The target is 5-carboxymethyl-2-hydroxymuconate isomerase from Parashewanella.

Target sequence: MPHCIIEHSDDFNSSILVEAVFKGALTSRLFESQDIKVRAQPFSHYQVGFKRSAFIHVTLRMMSGRGYEQKVNLVQSVVEQLKGLNYDEVSITTEIQEIDERTYCKQLV

Starting binder sequence: DNKVDSPKALKKLIELIREGRVVFQMISPDGKYLVILAEEGDLLYEFWVDKDGKVTKLKLYVWQN

Folding the sequences together gives this model.
């Protein structure tokens, strides 16, 4: 765990964003590499303010119980990778949504 | 500072590859480098390898238990 979900304007190559977010989650050193899952969904219909600027939004779904500083470092690590792509005029946002362990299940088959 | 002894860093990278410890790789955003991440113990290694096969950058990350 985590599940990293990228929602973005279709101006960007999804696979490049997936690689950046995976590296950001990995280099946060909170997760085993095999537990990190990343996916992206492009949007062709969106509005960002009054001009049609591009956007990238990352939702990091992770188990509760990590410290606040660890979570801030995770967000910063992911944002730094996305900033490193050097895109212009893009809104980059990242948030954590914690998962309740009492209603979570994982099966490896 | 990420200055690196390229021959020594390359030797370490080859060892990590042979031991099956690479966990991620990508092409750098500018297309000039292969970026390789490998794990050994509590360390995550990040190698930047240019088109000539030289390691030009090495970064280490420590586990955040």
């Amino acid at each position: 765990m985590p599940h990293c979900i990228i929602e973005h304007s279709d101006d960007f190559n999804s696979s490049i964003l997936v690689e950046a977010v995976f590296k950001g989650a990995l280099t946060s050193r909170l997760f085993e590499s095999q537990d990190i899952k990343v996916r992206a969904q492009p949007f062709s219909h969106y509005q960002v303010g009054f001009k049609r600027s591009a956007f990238i939004h990352v939702t990091l779904r992770m188990m509760s119980g990590r410290g606040y500083e660890q979570k801030v470092n995770l967000v910063q690590s992911v944002v730094e990778q996305l900033k490193g792509l050097n895109y212009d005029e893009v809104s980059i946002t990242t948030e954590i949504q914690e998962i309740d362990e009492r209603t979570y299940c994982k099966q490896l088959v | 500072d990420n200055k690196v002894d390229s021959p020594k860093a390359l030797k370490k990278l080859i060892e990590l590859i042979r031991e099956g410890r690479v966990v991620f790789q990508m092409i750098s955003p500018d297309g000039k480098y292969l970026v390789i991440l490998a794990e050994e113990g509590d360390l995550l290694y990040e190698f930047w390898v240019d088109k000539d096969g030289k390691v030009t950058k090495l970064k280490l990350y420590v586990w955040q238990n």

All structures and effects on binding described here were computed, and none was measured.

## Variant 1

V23I and L37M, in the binder's first two strands, were predicted to diminish binding, so the starting design remained the parent. Ile23 kept valine's contact with target Ser33 and also reached target Leu26, while Met37, like leucine, lay against target Lys23 and Leu26. These contacts did not explain the decline.

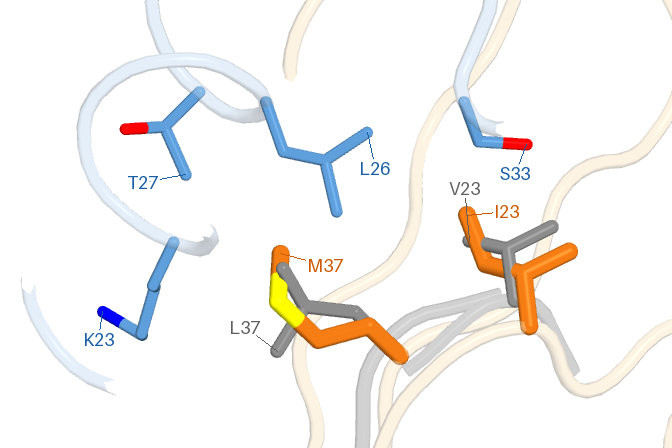
L37M and V23I beside target Lys23, Leu26, Thr27 and Ser33, with old side chains gray, new ones orange and target residues blue. In every panel, a dashed line is a polar contact in that particular model; the text follows the consensus of the predictions, so the two can differ.

## Variant 2

With V23H, D42E and E46L, the modelled interaction became much weaker, and no reliable binding arrangement emerged. In the parent, Val23 rested on target Ser33, Asp42 grazed target Arg29, and Glu46 formed a salt bridge with target Lys23. Leucine cannot pair with a charge, which may have contributed.

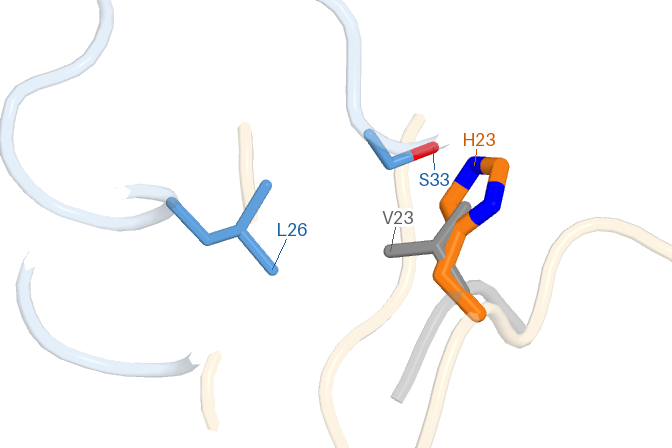
V23H near target Leu26 and Ser33, overlaid on the parent's pose.

## Variant 3

E39D, E46D and V62T were predicted to be beneficial, and this variant became the parent. The shortened acids on the binder's second and third strands kept their salt bridges, Asp39 with target Arg29 and Asp46 with target Lys23, although Asp46 no longer packed against the lysine. Thr62, like valine, only brushed target Arg29.

New backbone hydrogen bonds linked binder Gly41 and Asp42 to target Arg29, and binder Gln64 bonded to the backbone of target Ser28. These may have outweighed the packing lost by binder Met26 and Gln64, but no single swap could be credited.

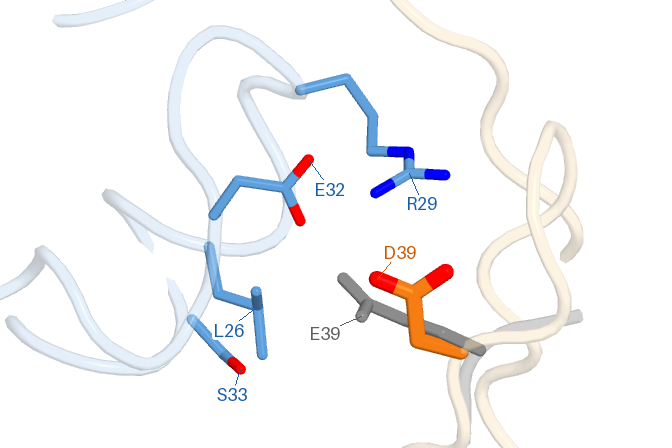
E39D among target Leu26, Arg29, Glu32 and Ser33.

## Variant 4

The loop swaps D42R and T62D were predicted to be strongly deleterious, leaving the binder's placement uncertain. The parent's Asp42 made a backbone hydrogen bond to target Arg29, and Thr62 lay at the edge of that residue. A second arginine nearby may have been repelled, though the swaps were not separated.

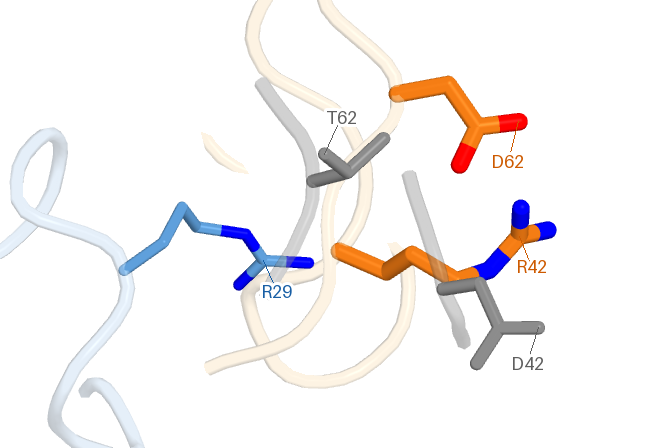
D42R and T62D near target Arg29, overlaid on the parent's pose.

## Variant 5

F24M, L43S and L44N sharply weakened the modelled interaction, and no dependable complex was obtained. Binder Phe24 had covered Glu19, Phe22 and Lys23 on a target helix, and Leu44 had covered target Leu26, Thr27 and Arg29; Leu43 was peripheral. Losing both an aromatic ring and a nonpolar strand contact probably eroded the interface's core.

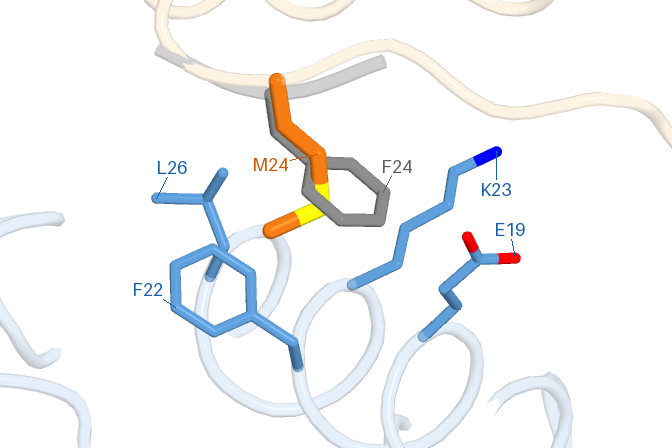
F24M against target Glu19, Phe22, Lys23 and Leu26, overlaid on the parent's pose.

## Variant 6

Combining F24D, D46E and W63Q was predicted to diminish binding greatly, with no trustworthy pose. Binder position 46 kept the charge needed for target Lys23, but two large rings were removed: Phe24 from the target helix and Trp63 from target loop residues Arg29, Phe31 and Glu32. Polar replacements probably covered these surfaces poorly, and Asp24 may have been repelled by target Glu19.

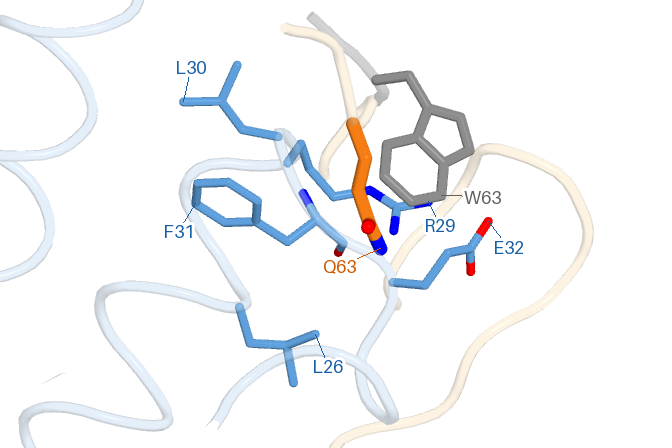
W63Q beside target Arg29, Leu30, Phe31 and Glu32, overlaid on the parent's pose.

## Variant 7

D46E and N65T were predicted to boost binding, and both were carried forward. The restored binder Glu46 packed against target Lys23 as well as forming the salt bridge, presumably through its extra methylene. Terminal Thr65, like asparagine, scarcely contacted target Gln70, but binder Gln64 now packed against it. Binder Asp39 lost its salt bridge to target Arg29. Neither swap was tested alone.

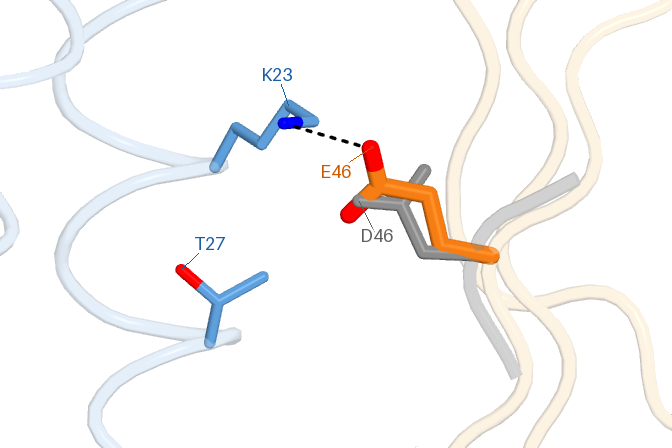
D46E beside target Lys23 and Thr27.

## Variant 8

The modelled interaction was far weaker with F24L, L43W and E46D. Binder Leu24 still met target Phe22 and Lys23 but not Glu19, Asp46 kept only the salt bridge to that lysine, and Trp43 remained peripheral. Binder Gln64 also stopped packing on target Gln70. Since an earlier parent had carried Asp46, the lost ring or the added tryptophan seemed the likelier cause.

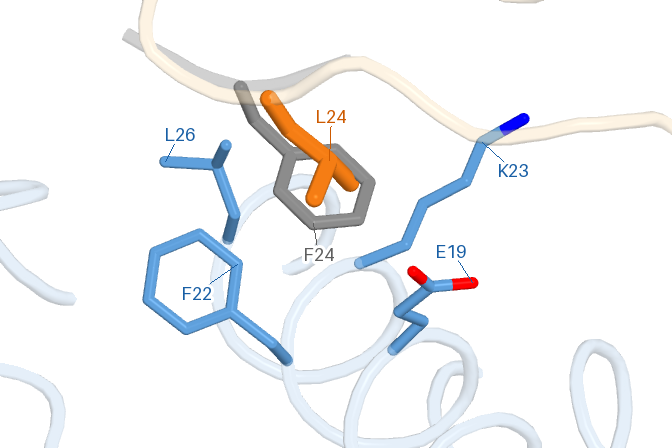
F24L against target Glu19, Phe22, Lys23 and Leu26.

## Variant 9

D39E and W63F were predicted to be highly deleterious. Binder Trp63 had spanned target Arg29, Phe31 and Glu32, whereas phenylalanine only grazed Arg29. Binder Gln64 lost its packing with target Leu30 and Gln70, and Gly41 lost its backbone hydrogen bond. Either acid at binder position 39 sat near the like-charged target Glu32, and the starting design had carried glutamate, so the smaller ring was the more plausible cause.

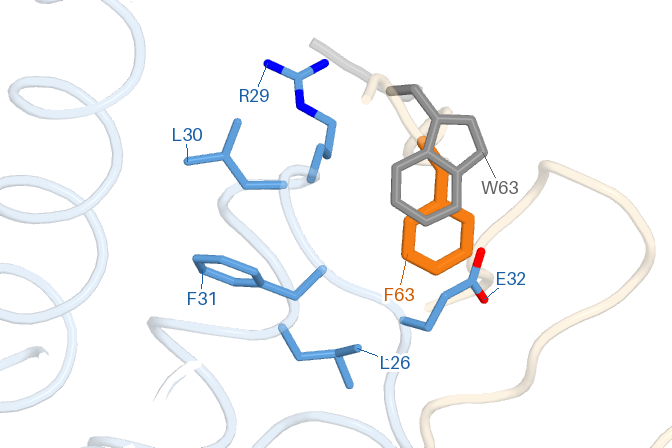
W63F beside target Arg29, Leu30, Phe31 and Glu32.

## Variant 10

A large loss of binding was predicted for L43M, L44A and Y61L, and the complex could not be modelled reliably. In the parent, Leu44 and Tyr61, on the third and fourth strands, both lay against target Thr27 and Arg29, while Leu43 hardly participated. Shrinking both probably left this patch uncovered.

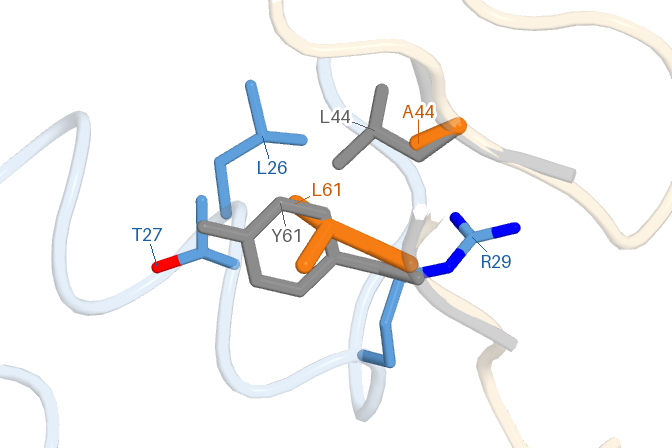
L44A and Y61L near target Leu26, Thr27 and Arg29, overlaid on the parent's pose.

## Variant 11

V35D, L37N and D39Y, all in the binder's second strand, made the modelled interaction much weaker. Asp35 gained a salt bridge to target Lys23, and Tyr39 traded a like-charge pairing for packing and a hydrogen bond with target Ser33. However, Asn37 put a polar amide where leucine had met target Lys23 and Leu26, possibly at a desolvation cost. Contacts shifted elsewhere too: binder Phe24 left target Glu19, Glu46 lost its packing, and Gly41 lost its hydrogen bond.

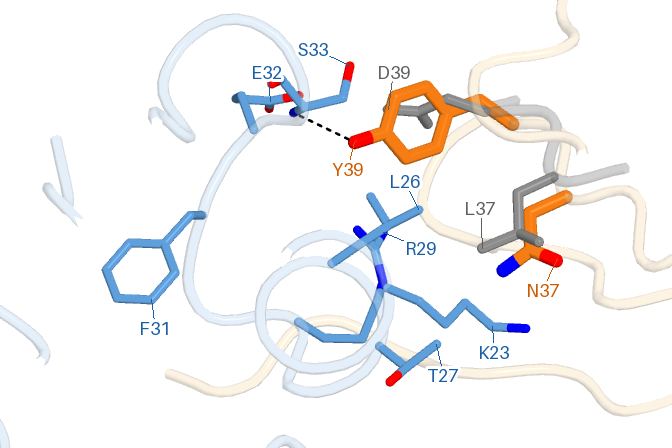
D39Y and L37N near target Lys23, Leu26, Arg29, Glu32 and Ser33.

## Variant 12

F24I with T62W was predicted to diminish binding markedly. Binder Ile24 touched target Phe22 and Leu26 but gave up the ring's contacts with Glu19 and Lys23, while Trp62 stayed at the margin. Binder Asp39 regained its salt bridge to target Arg29, but Asp42 lost its hydrogen bond and Gln64 some packing. A branched side chain may have matched the target helix less well than a flat ring.

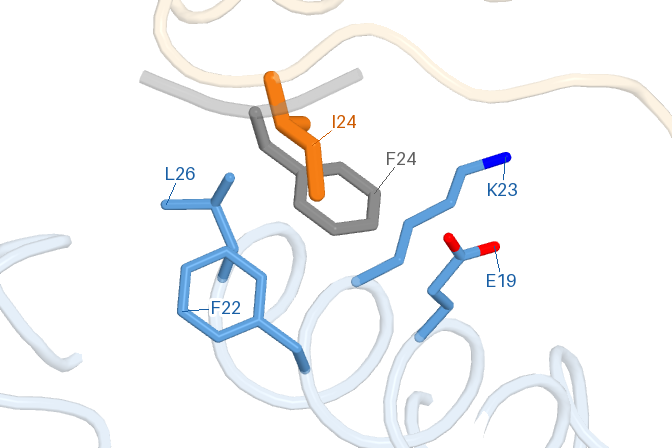
F24I against target Glu19, Phe22, Lys23 and Leu26.

## Variant 13

F24Y, M26F and Y61F were predicted to be strongly deleterious, and no credible pose was found. The swaps added a hydroxyl to the binder ring facing target Phe22, enlarged a residue skimming target Glu19 and Lys23, and removed a hydroxyl from the ring on target Thr27 and Arg29. Crowding along the helix was possible, but the cause remained unresolved.

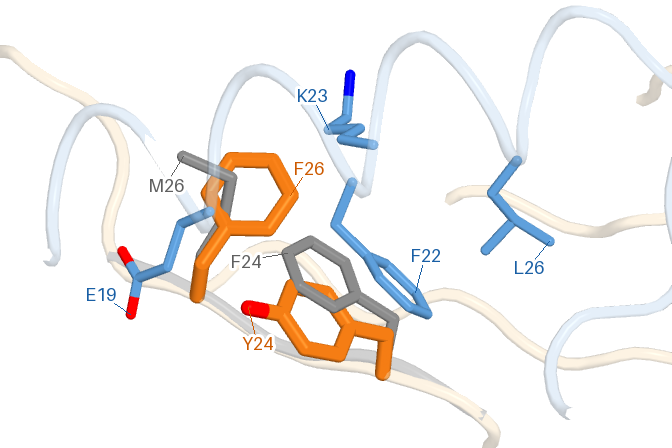
F24Y and M26F near target Glu19, Phe22, Lys23 and Leu26, overlaid on the parent's pose.

## Variant 14

With the loop swaps P29I, D42E and Q64S, the modelled interaction weakened greatly and its geometry became uncertain. Binder Pro29 had rested on target Leu85, and Asp42 had bonded to target Arg29. Binder Gln64 had hydrogen-bonded to target Ser28, Arg29 and Asn73 and packed against Leu30, Gln70 and Asn73. Serine was probably too short to maintain this network.

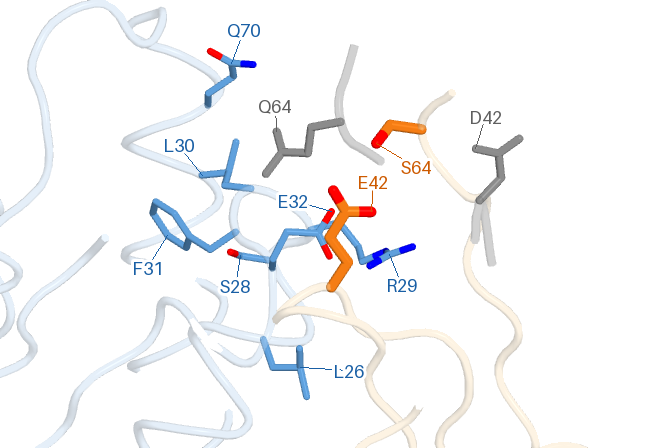
Q64S and D42E near target Ser28, Arg29, Leu30 and Gln70, overlaid on the parent's pose.

## Variant 15

Binding was predicted to fall steeply with F24Y, D39K and Y61H, again without a reliable pose. Binder Lys39 could in principle have paired with target Glu32, but target Arg29 was also close and may have repelled it. The rings facing target Phe22 and Thr27 both became more polar, so charge reversal could not be singled out.

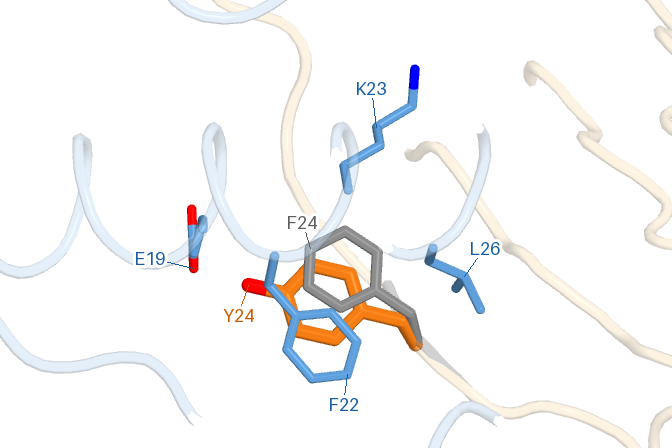
F24Y against target Glu19, Phe22, Lys23 and Leu26, overlaid on the parent's pose.

## Variant 16

M26Q, P29D and L37Y were predicted to be very deleterious. Binder Gln26 and Tyr37 both gained hydrogen bonds to target Lys23, but binder Glu46 lost its salt bridge and packing there, suggesting competition for the lysine. Binder Asp29 gave up proline's contact with target Leu85 and merely skimmed Gly84.

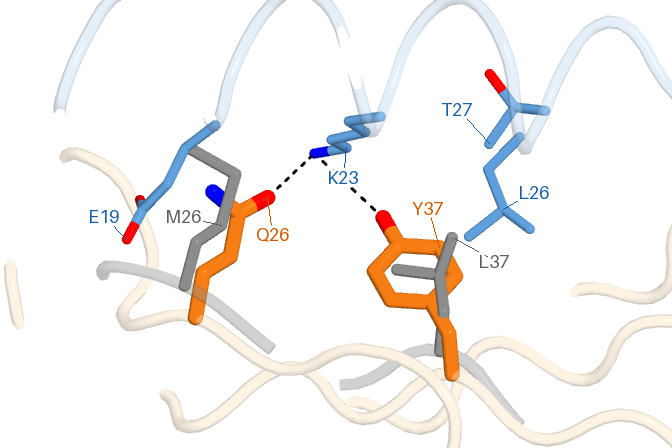
L37Y and M26Q near target Glu19, Lys23, Leu26 and Thr27.

## Final design

Variant 7 was the best design overall. It differed from the start by E39D, V62T and N65T, and was predicted to bind more strongly, with a confidently modelled interface.

Final binder sequence: DNKVDSPKALKKLIELIREGRVVFQMISPDGKYLVILADEGDLLYEFWVDKDGKVTKLKLYTWQT

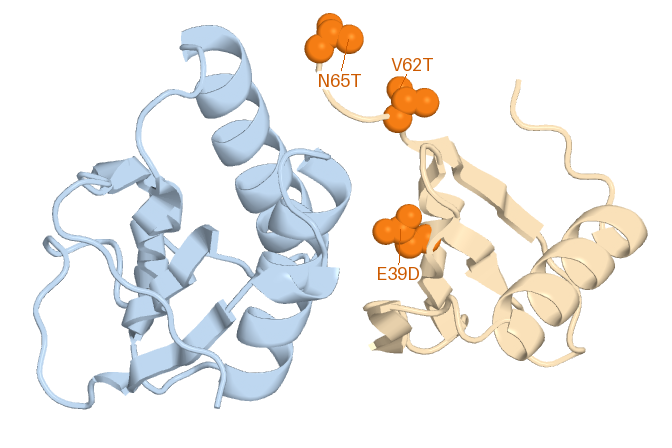
The final complex, with the target pale blue, the binder pale orange and side chains differing from the start as orange spheres.

Along the target helix from Glu19 to Thr27, the predictions favored nonpolar coverage by binder Phe24, Leu37 and Leu44, with an acid at position 46 pairing with target Lys23; the best design used glutamate. Around the target's Arg29 loop, they favored the large rings of binder Tyr61 and Trp63, backbone hydrogen bonds from Gly41 and Asp42, and the long polar reach of Gln64. Binder Val23 and Pro29 supplied small nonpolar contacts at the edges.

The predictions disfavored smaller or more polar residues at the main packing positions, positive charge near target Arg29, and extra partners for target Lys23 gained at the expense of existing contacts. Every variant that replaced binder Phe24 fared much worse, even with tyrosine. Because swaps always came in groups, these preferences remained inferences.